Q: The target is endoribonuclease YbeY from Mycoplasmatota: MINHFDLKKVPPSIKEDFSEILKIINQCFSSHFKVKNNLFYELSFVSEKQSLQLNSSLRNKEYVADIISVCLWENAEIITPLLGEIFICSKKIAKDAIKYDVNFWYLLIRMIIHGLLHLLEFDHEQSDAYEYVTLTIQEQIVNKVIKTAKKKIWKNQELLSLLG

The starting minibinder is: ESRRRRRALRARRRFREAKEQAADEFSPARQPDGRLNLDGLTEAQRRVLAELVEAFEAYINDRVGRTPPDGRTVLLRIAAR

Computed backbone of the complex, before any changes:
């Protein structure tokens, strides 16, 4: 999988390591599903205000979301390799990481993989069973990302703390 | 063309059916703590996940390289956590 994102809009606190983490996510995701073709998605970091506006206008919900996945083509029988967009609110993820006492990078990686699964029509809102299937696959890929990342050298101290 | 489209439609249907089969195998298997023990999957659960991955591979590899649809259907998915 290949993604497009604006490096200038990556939060400064993660900027040095984010591109390499995203490469690992794309590799582990493609490997898990044996994807033979290049598939594209767009990834954007948004403010809490932008997240709220997107969630309100697109879903009629009135809260700040960690991540929003917009599938550009759901009911078409044949699509381009562009799957859609993922909007990430890193500030909300940072707040949730503190609230739940989890590592920020762990939660960021998990949320990106979650968003990718949504772009690929893995749903969790139909029933608890669908949720469990999707979360099982999500955690399998998260574990592969962590295992692969442990083999590399990183600059971010909180990321090093995760990888231990 | 038309042959490729029919194959893509069949692959998408197979993927949707595989999702339903996997969901059936996990129902009513809600874990009490919400955490997932990947080592604790039954052989039946492992089999339906493998089938789902296989169906997805067929589906996604047929999606590539076509003209975009005439309209968009926007489907929002939000990570809850």
């Amino acid at each position: 999988m290949i993604n497009h994102f604006d490096l200038k809009k990556v939060p400064p606190s993660i900027k040095e390591d984010f591109s390499e983490i995203l490469k690992i996510i794309n590799q582990c995701f493609s490997s898990h599903f044996k994807v033979k073709n290049n598939l594209f998605y767009e990834l954007s970091f948004v403010s809490e205000k932008q997240s709220l506006q997107l969630n309100s206008s697109l879903r009629n919900k009135e809260y700040v979301a960690d991540i929003i996945s917009v599938c550009l083509w759901e009911n078409a029988e044949i699509i381009t390799p562009l799957l859609g967009e993922i909007f990430i609110c890193s500030k909300k993820i940072a707040k949730d990481a503190i609230k739940y006492d989890v590592n920020f990078w762990y939660l960021l990686i998990r949320m990106i993989i979650h968003g990718l699964l949504h772009l690929l029509e893995f749903d969790h809102e139909q029933s608890d069973a669908y949720e469990y299937v999707t979360l099982t696959i999500q955690e399998q890929i998260v574990n592969k990302v962590i295992k692969t990342a442990k083999k590399k050298i990183w600059k971010n101290q909180e990321l090093l703390s995760l990888l231990g | 063309e038309s042959r490729r489209r029919r194959r893509a439609l069949r692959a998408r249907r197979r993927f949707r059916e595989a999702k339903e089969q996997a969901a059936d195998e996990f129902s009513p298997a809600r874990q009490p703590d919400g955490r997932l023990n990947l080592d604790g999957l039954t052989e039946a659960q492992r089999r339906v996940l493998a089938e789902l991955v296989e169906a997805f591979e067929a589906y996604i590899n047929d999606r590539v390289g076509r003209t975009p649809p005439d309209g968009r259907t926007v489907l929002l998915r939000i990570a809850a956590r």

A: Every structure and binding outcome here is computed, not measured.

Q: Binder Leu36, in a loop, rests on target Leu135 and Thr136. Would Leu36→Pro hurt the binder's grip?

A: No, it is predicted to improve it greatly, and this becomes the incumbent. Pro36 lies against target Tyr132. Proline restricts the backbone, so it may steady the loop while offering the aromatic ring a nonpolar surface.

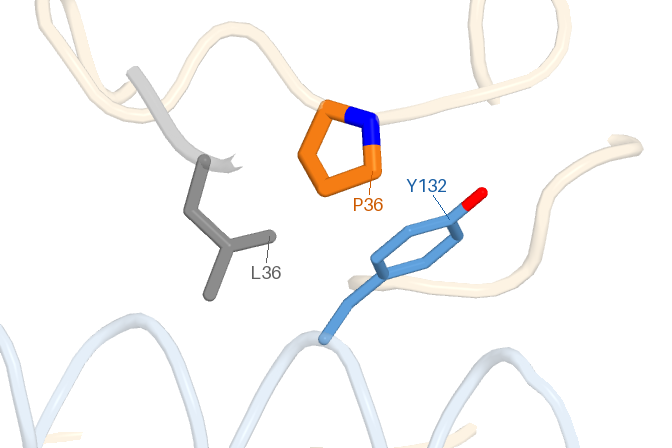
Leu36→Pro beside target Tyr132, with the old side chain gray, the new one orange and target residues blue. Throughout, dashed lines are the polar contacts of just the one model drawn; the description keeps to bonds found in a majority of the models.

Q: Leu52, in the binder's second helix, touches target Phe122. Is binding lost with Leu52→Met?

A: Yes, predicted binding declines sharply, so leucine stays. Met52 reaches target Val133 and Ile137 as well as Phe122. The extra contacts don't explain the decline, though methionine's flexibility may be a cost.

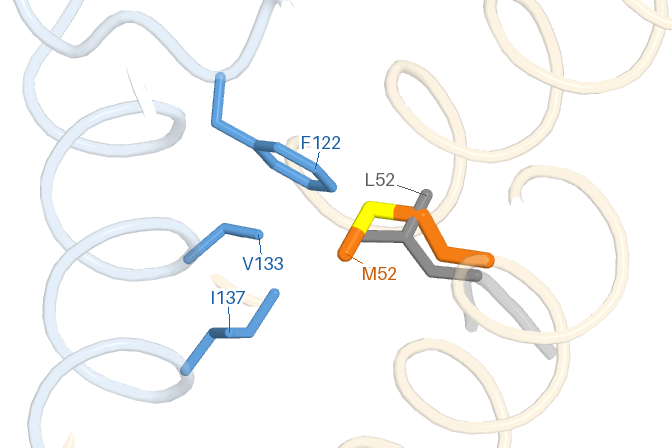
Leu52→Met with target Phe122, Val133 and Ile137.

Q: Leu75, on the binder's strand, meets target Asn75. Is the interaction likely to be reinforced by Leu75→Ser?

A: No, it is likely undermined, and the swap is dropped. Ser75 only grazes target Cys71 and Glu74, probably offering too little surface to replace leucine.

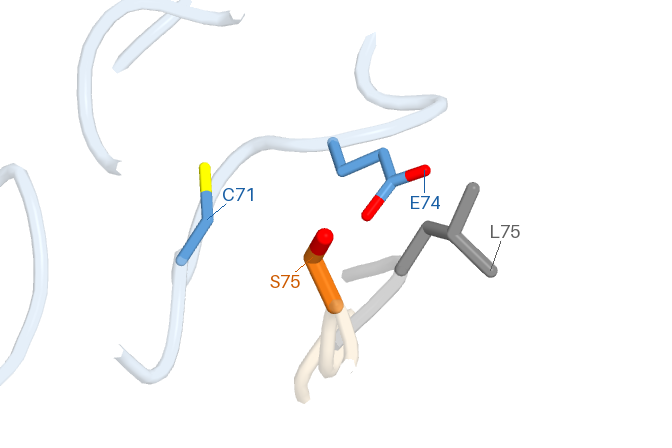
Leu75→Ser near target Cys71 and Glu74.

Q: Ile60, in the binder's second helix, sits against target Leu39 and Ile79. Does Ile60→Val compromise recognition?

A: Yes, severely in the prediction, so isoleucine stays. The variant cannot be placed reliably on the target. Valine is one carbon shorter and may leave this hydrophobic patch underfilled.

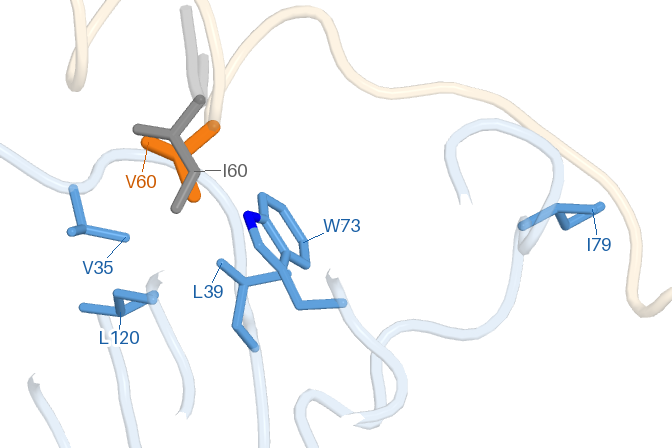
Ile60→Val with target Val35, Leu39, Ile79 and Leu120.

Q: Ala23, in the binder's first helix, contacts target Ala129 and Tyr130. True or false: Ala23→Gly makes a weaker binder.

A: True, it is modelled as weaker and is discarded. Gly23 makes no lasting contact, the binder shifts, and its Phe15, Lys19 and Ala22 lose contacts too. Alanine's methyl group probably helps seat this helix.

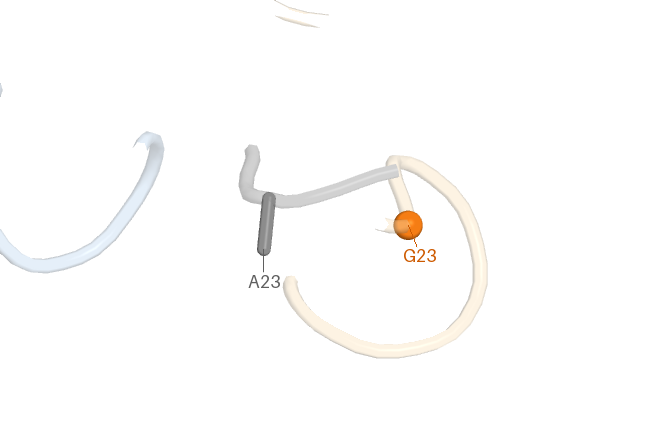
Ala23→Gly, with no target residue close enough to draw.

Q: Binder Tyr59, in the second helix, touches target Trp73 and hydrogen-bonds to Glu121. The binder's terminal Arg81 touches target Met111. Should I prioritize Tyr59→Lys with Arg81→Val?

A: No, predicted binding falls, and the incumbent stands. Lys59 forms a salt bridge with target Glu121 but loses Trp73. Val81 keeps its backbone hydrogen bonds and adds packing on target Ile67 and His114. Losing the ring may matter, but neither swap can be blamed alone.

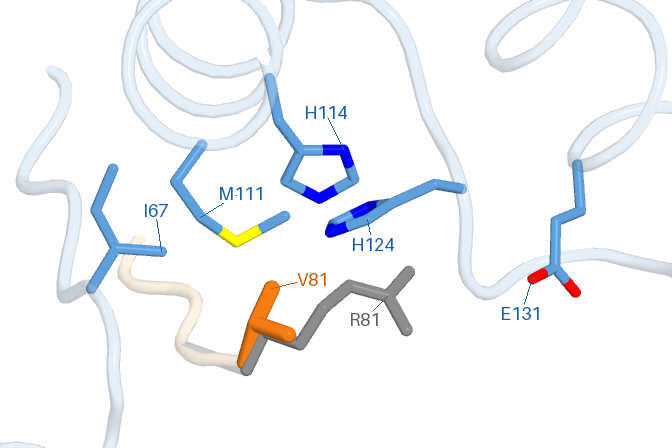
Arg81→Val with target Ile67, Met111 and His114.

Q: Asn61, in the binder's second helix, hydrogen-bonds to the backbone of target Lys34 and Lys36. Would Asn61→Gln hurt the grip?

A: Yes, it is expected to weaken binding greatly, so asparagine stays. No dependable bound arrangement emerges. Glutamine carries the same amide one carbon farther out, probably overshooting those backbone partners.

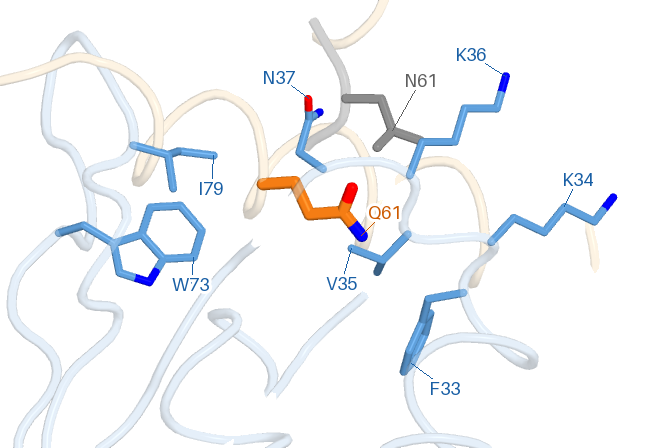
Asn61→Gln overlaid on the earlier pose, near target Lys34, Lys36 and Asn37.

Q: Arg12, in the binder's first helix, hydrogen-bonds to target Asn75. Phe56, in the second, nestles against target Phe33, Leu120 and Phe122. Is binding lost with Arg12→Tyr plus Phe56→Met?

A: Yes, computed binding declines, and both are dropped. The binder docks differently, with Tyr12 hydrogen-bonding to target Ser127 and Met56 touching Phe122 and Val133. Either swap may have removed an anchor for the earlier orientation.

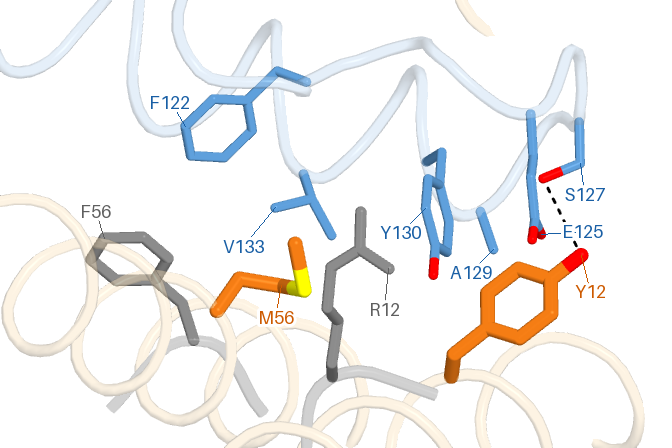
Arg12→Tyr and Phe56→Met with target Phe122, Ser127, Tyr130 and Val133.

Q: Ile78, on the binder's strand, touches target Leu58, Arg59 and Val70. Is the interaction likely to be reinforced by Ile78→Leu?

A: No, it is likely much undermined, so isoleucine stays. The binder shifts, and Leu78 meets target Arg59 and Ile68. Isoleucine branches nearer the backbone, which may suit both the strand and this surface better.

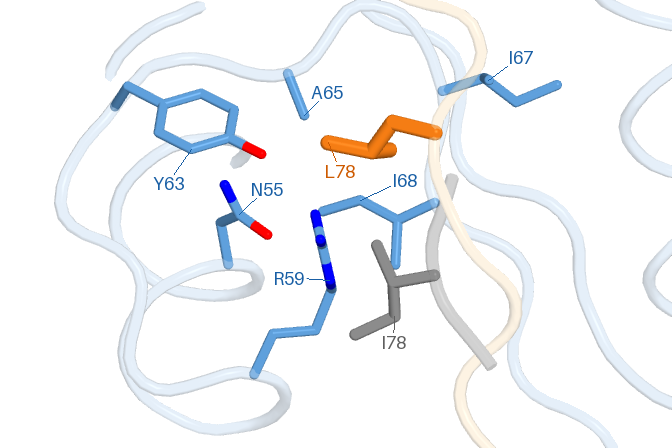
Ile78→Leu with target Arg59 and Ile68.

Q: Binder Leu41, in a loop, leans on target Thr136. Does Leu41→Ile compromise recognition?

A: Yes, predicted recognition suffers badly, and leucine is kept. Ile41 merely brushes target Thr136 and Gln140, and binder Arg35 loses target Tyr132. The altered branching may disturb how the loop sits.

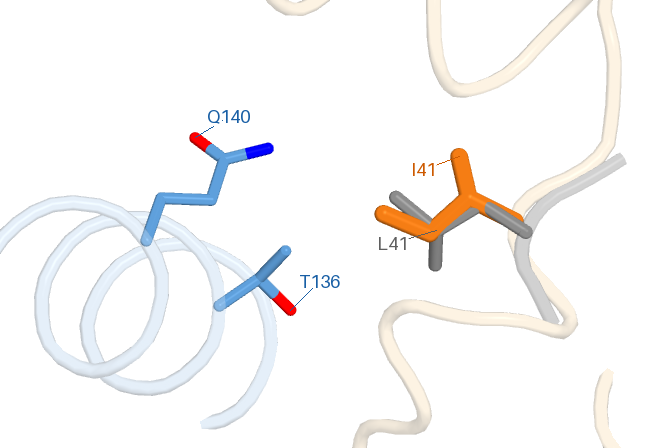
Leu41→Ile near target Thr136 and Gln140.

Q: Binder Tyr59 contacts target Trp73 and Glu121, while binder Arg66, in a loop, touches target Ile78. True or false: Tyr59→Arg with Arg66→Leu makes a weaker binder.

A: True, it is predicted to be far weaker and is set aside. Arg59 keeps target Trp73 and pairs with Glu121's charge, while Leu66 meets target Ile79. These contacts don't explain the drop, and the swaps can't be separated.

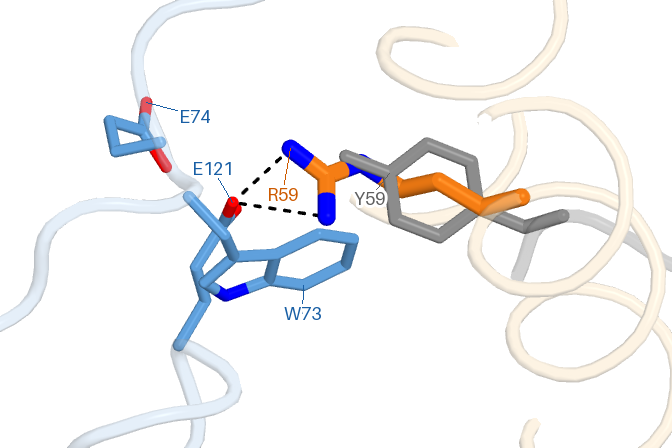
Tyr59→Arg with target Trp73, Glu74 and Glu121.

Q: Lys19, in the binder's first helix, hydrogen-bonds to target Glu121's backbone. The binder's loop residue Arg30 has no regular partner. Should I prioritize Lys19→Phe with Arg30→Tyr?

A: Yes, predicted binding rises greatly, making this the incumbent. Phe19 settles against target Phe122, Tyr130 and Val133, and Tyr30 against target Tyr132 and Leu135. Both rings probably cover nonpolar surface better than the charged chains do, though their separate shares are unknown.

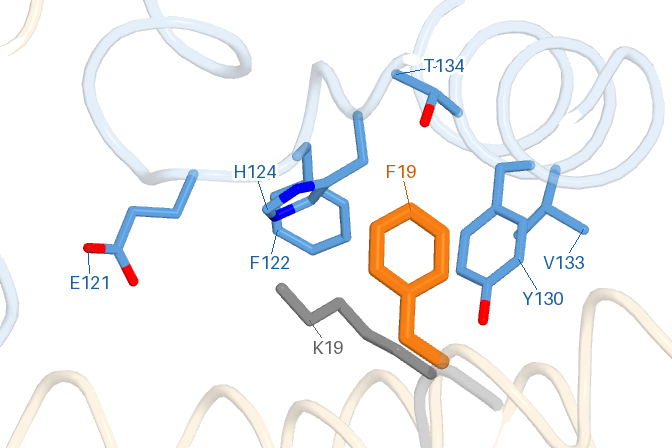
Lys19→Phe with target Phe122, Tyr130 and Val133.

Q: Binder Thr67, in a loop, just skims target Pro81. Would Thr67→Ala hurt the grip?

A: No, modelled binding holds about steady, and the incumbent keeps threonine. Ala67 has no consistent contact, suggesting that this side chain contributes little.

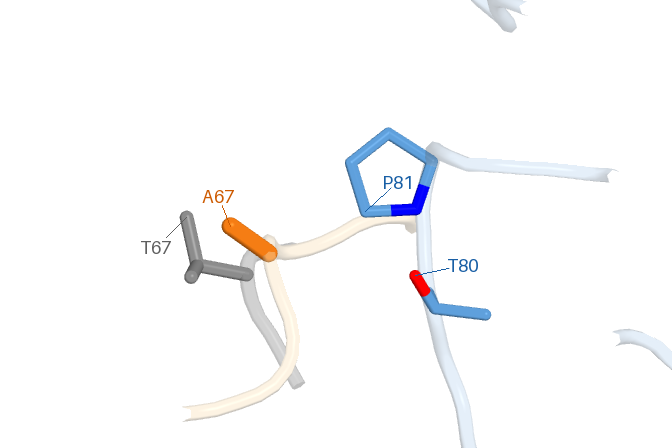
Thr67→Ala near target Thr80 and Pro81.

Q: In the binder's first helix, Arg16 grazes target Glu121, and Ala23 rests on target Ala129 and Tyr130. Is binding lost with Arg16→Lys plus Ala23→Tyr?

A: Yes, predicted binding declines steeply, and neither is kept. Lys16 forms salt bridges with target Asp123 and Glu125, and Tyr23 meets target Asp128 and Ala129. The binder shifts, however, and its Tyr30 loses target Leu135. Tyrosine may be too bulky here, though it isn't tried alone.

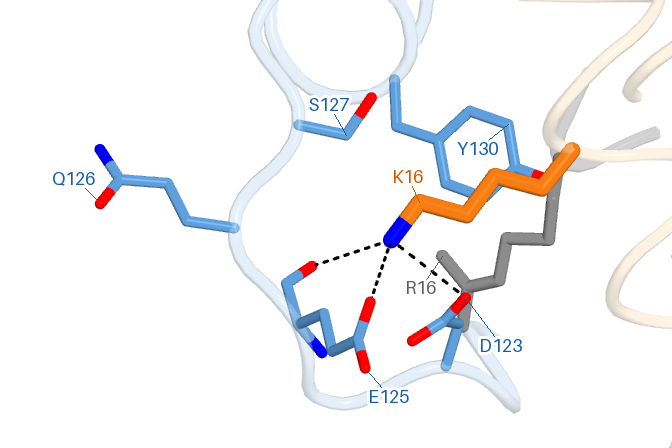
Arg16→Lys with target Asp123 and Glu125.

Q: In the binder's second helix, Leu49 touches target Ile137, and Phe56 touches target Phe33, Leu120 and Phe122. Is the interaction likely to be reinforced by Leu49→Met with Phe56→Asp?

A: No, it is likely undermined severely, so both are dropped. The predictions find no trustworthy pose. Burying aspartate's charge among hydrophobic residues is a plausible cause, but Met49 may contribute.

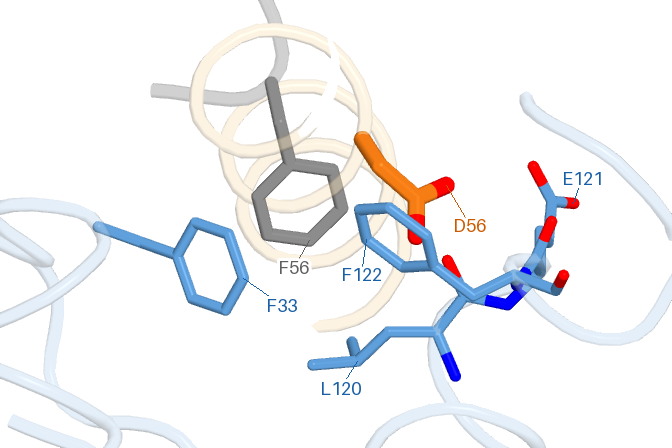
Phe56→Asp overlaid on the earlier pose, near target Phe33, Leu120 and Phe122.

Q: With binder Phe56 still in that cluster, does Phe56→His alone compromise recognition?

A: Yes, heavily in the prediction, and phenylalanine stays. The binder adopts another orientation, with His56 on target Tyr130, Val133 and Ile137. Every replacement tried here loses or changes the pose, suggesting that the site needs a large nonpolar ring.

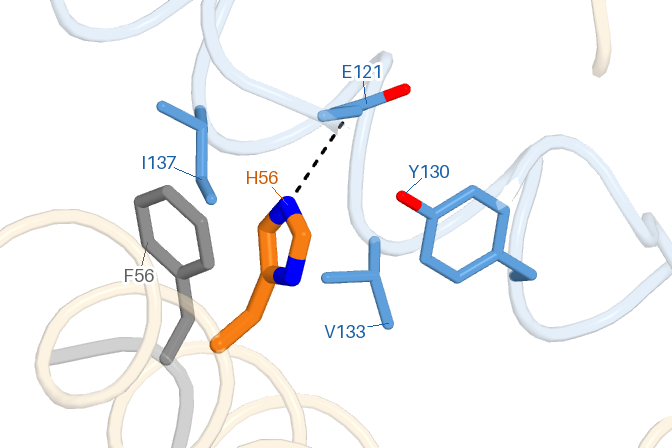
Phe56→His with target Tyr130, Val133 and Ile137.

Q: Glu57, in the binder's second helix, lies against target Phe33 and Lys34. True or false: Glu57→Gly makes a weaker binder.

A: False, it is predicted to bind more strongly and becomes the incumbent. Gly57 hardly touches target Phe33, but along the helix, Leu49, Val53 and Ile60 gain contacts with target Thr136, Ile137 and Leu120, respectively. Removing the side chain may let the helix settle closer, although binder Arg12 loses its salt bridge to target Glu121.

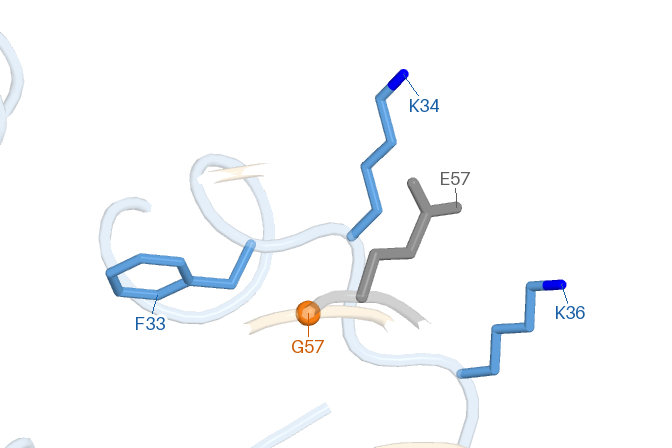
Glu57→Gly near target Phe33, Lys34 and Lys36.

Q: Binder Val53, in the same helix, touches target His32, Phe33 and Ile137. Should I prioritize Val53→Ala?

A: There is no particular reason to, as computed binding is about unchanged, and valine stays. Ala53 retains only target Phe33, so the other two contacts seem dispensable.

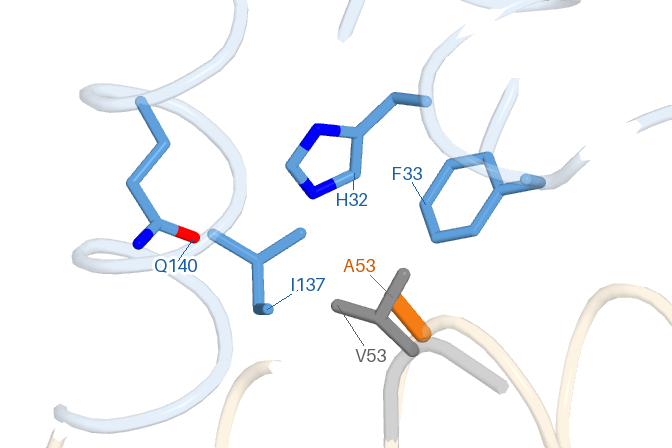
Val53→Ala with target His32, Phe33 and Ile137.

Q: Which design is best overall?

A: The one carrying Leu36→Pro, Lys19→Phe, Arg30→Tyr and Glu57→Gly, predicted to bind far better than the start: ESRRRRRALRARRRFREAFEQAADEFSPAYQPDGRPNLDGLTEAQRRVLAELVEAFGAYINDRVGRTPPDGRTVLLRIAAR

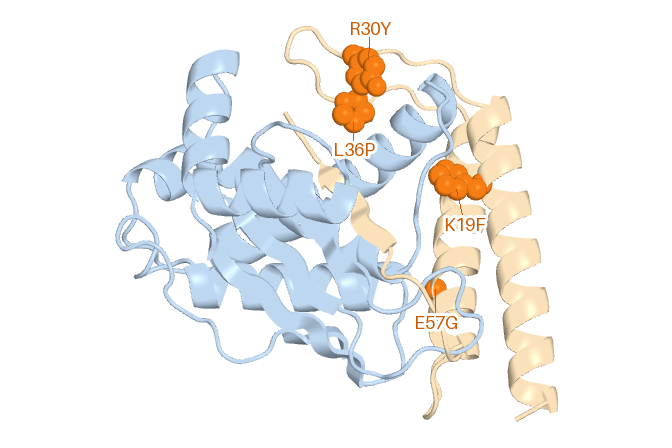
The final complex, with the target pale blue, the binder pale orange and the changed side chains as orange spheres.

Q: What does this target want from a binder?

A: The predictions favor well-fitted nonpolar side chains. Binder Phe56 and Leu52, joined by Phe19, gather around target Phe122, while Pro36 and Tyr30 cover target Tyr132 and Leu135. Binder Ile60, Leu75 and Ile78 supply further packing, and Leu41 may shape its loop. The binder's short Asn61 amide suits the target backbone at Lys34 and Lys36. Small residues are favored at binder positions 23 (alanine) and 57 (glycine), while 53 and 67 tolerate alanine.

They argue against polar residues at binder position 56 and against assuming that similar side chains are interchangeable at 41, 52, 60, 61 or 78. Extra contacts or salt bridges alone are no sign of better predicted binding, especially when the binder shifts.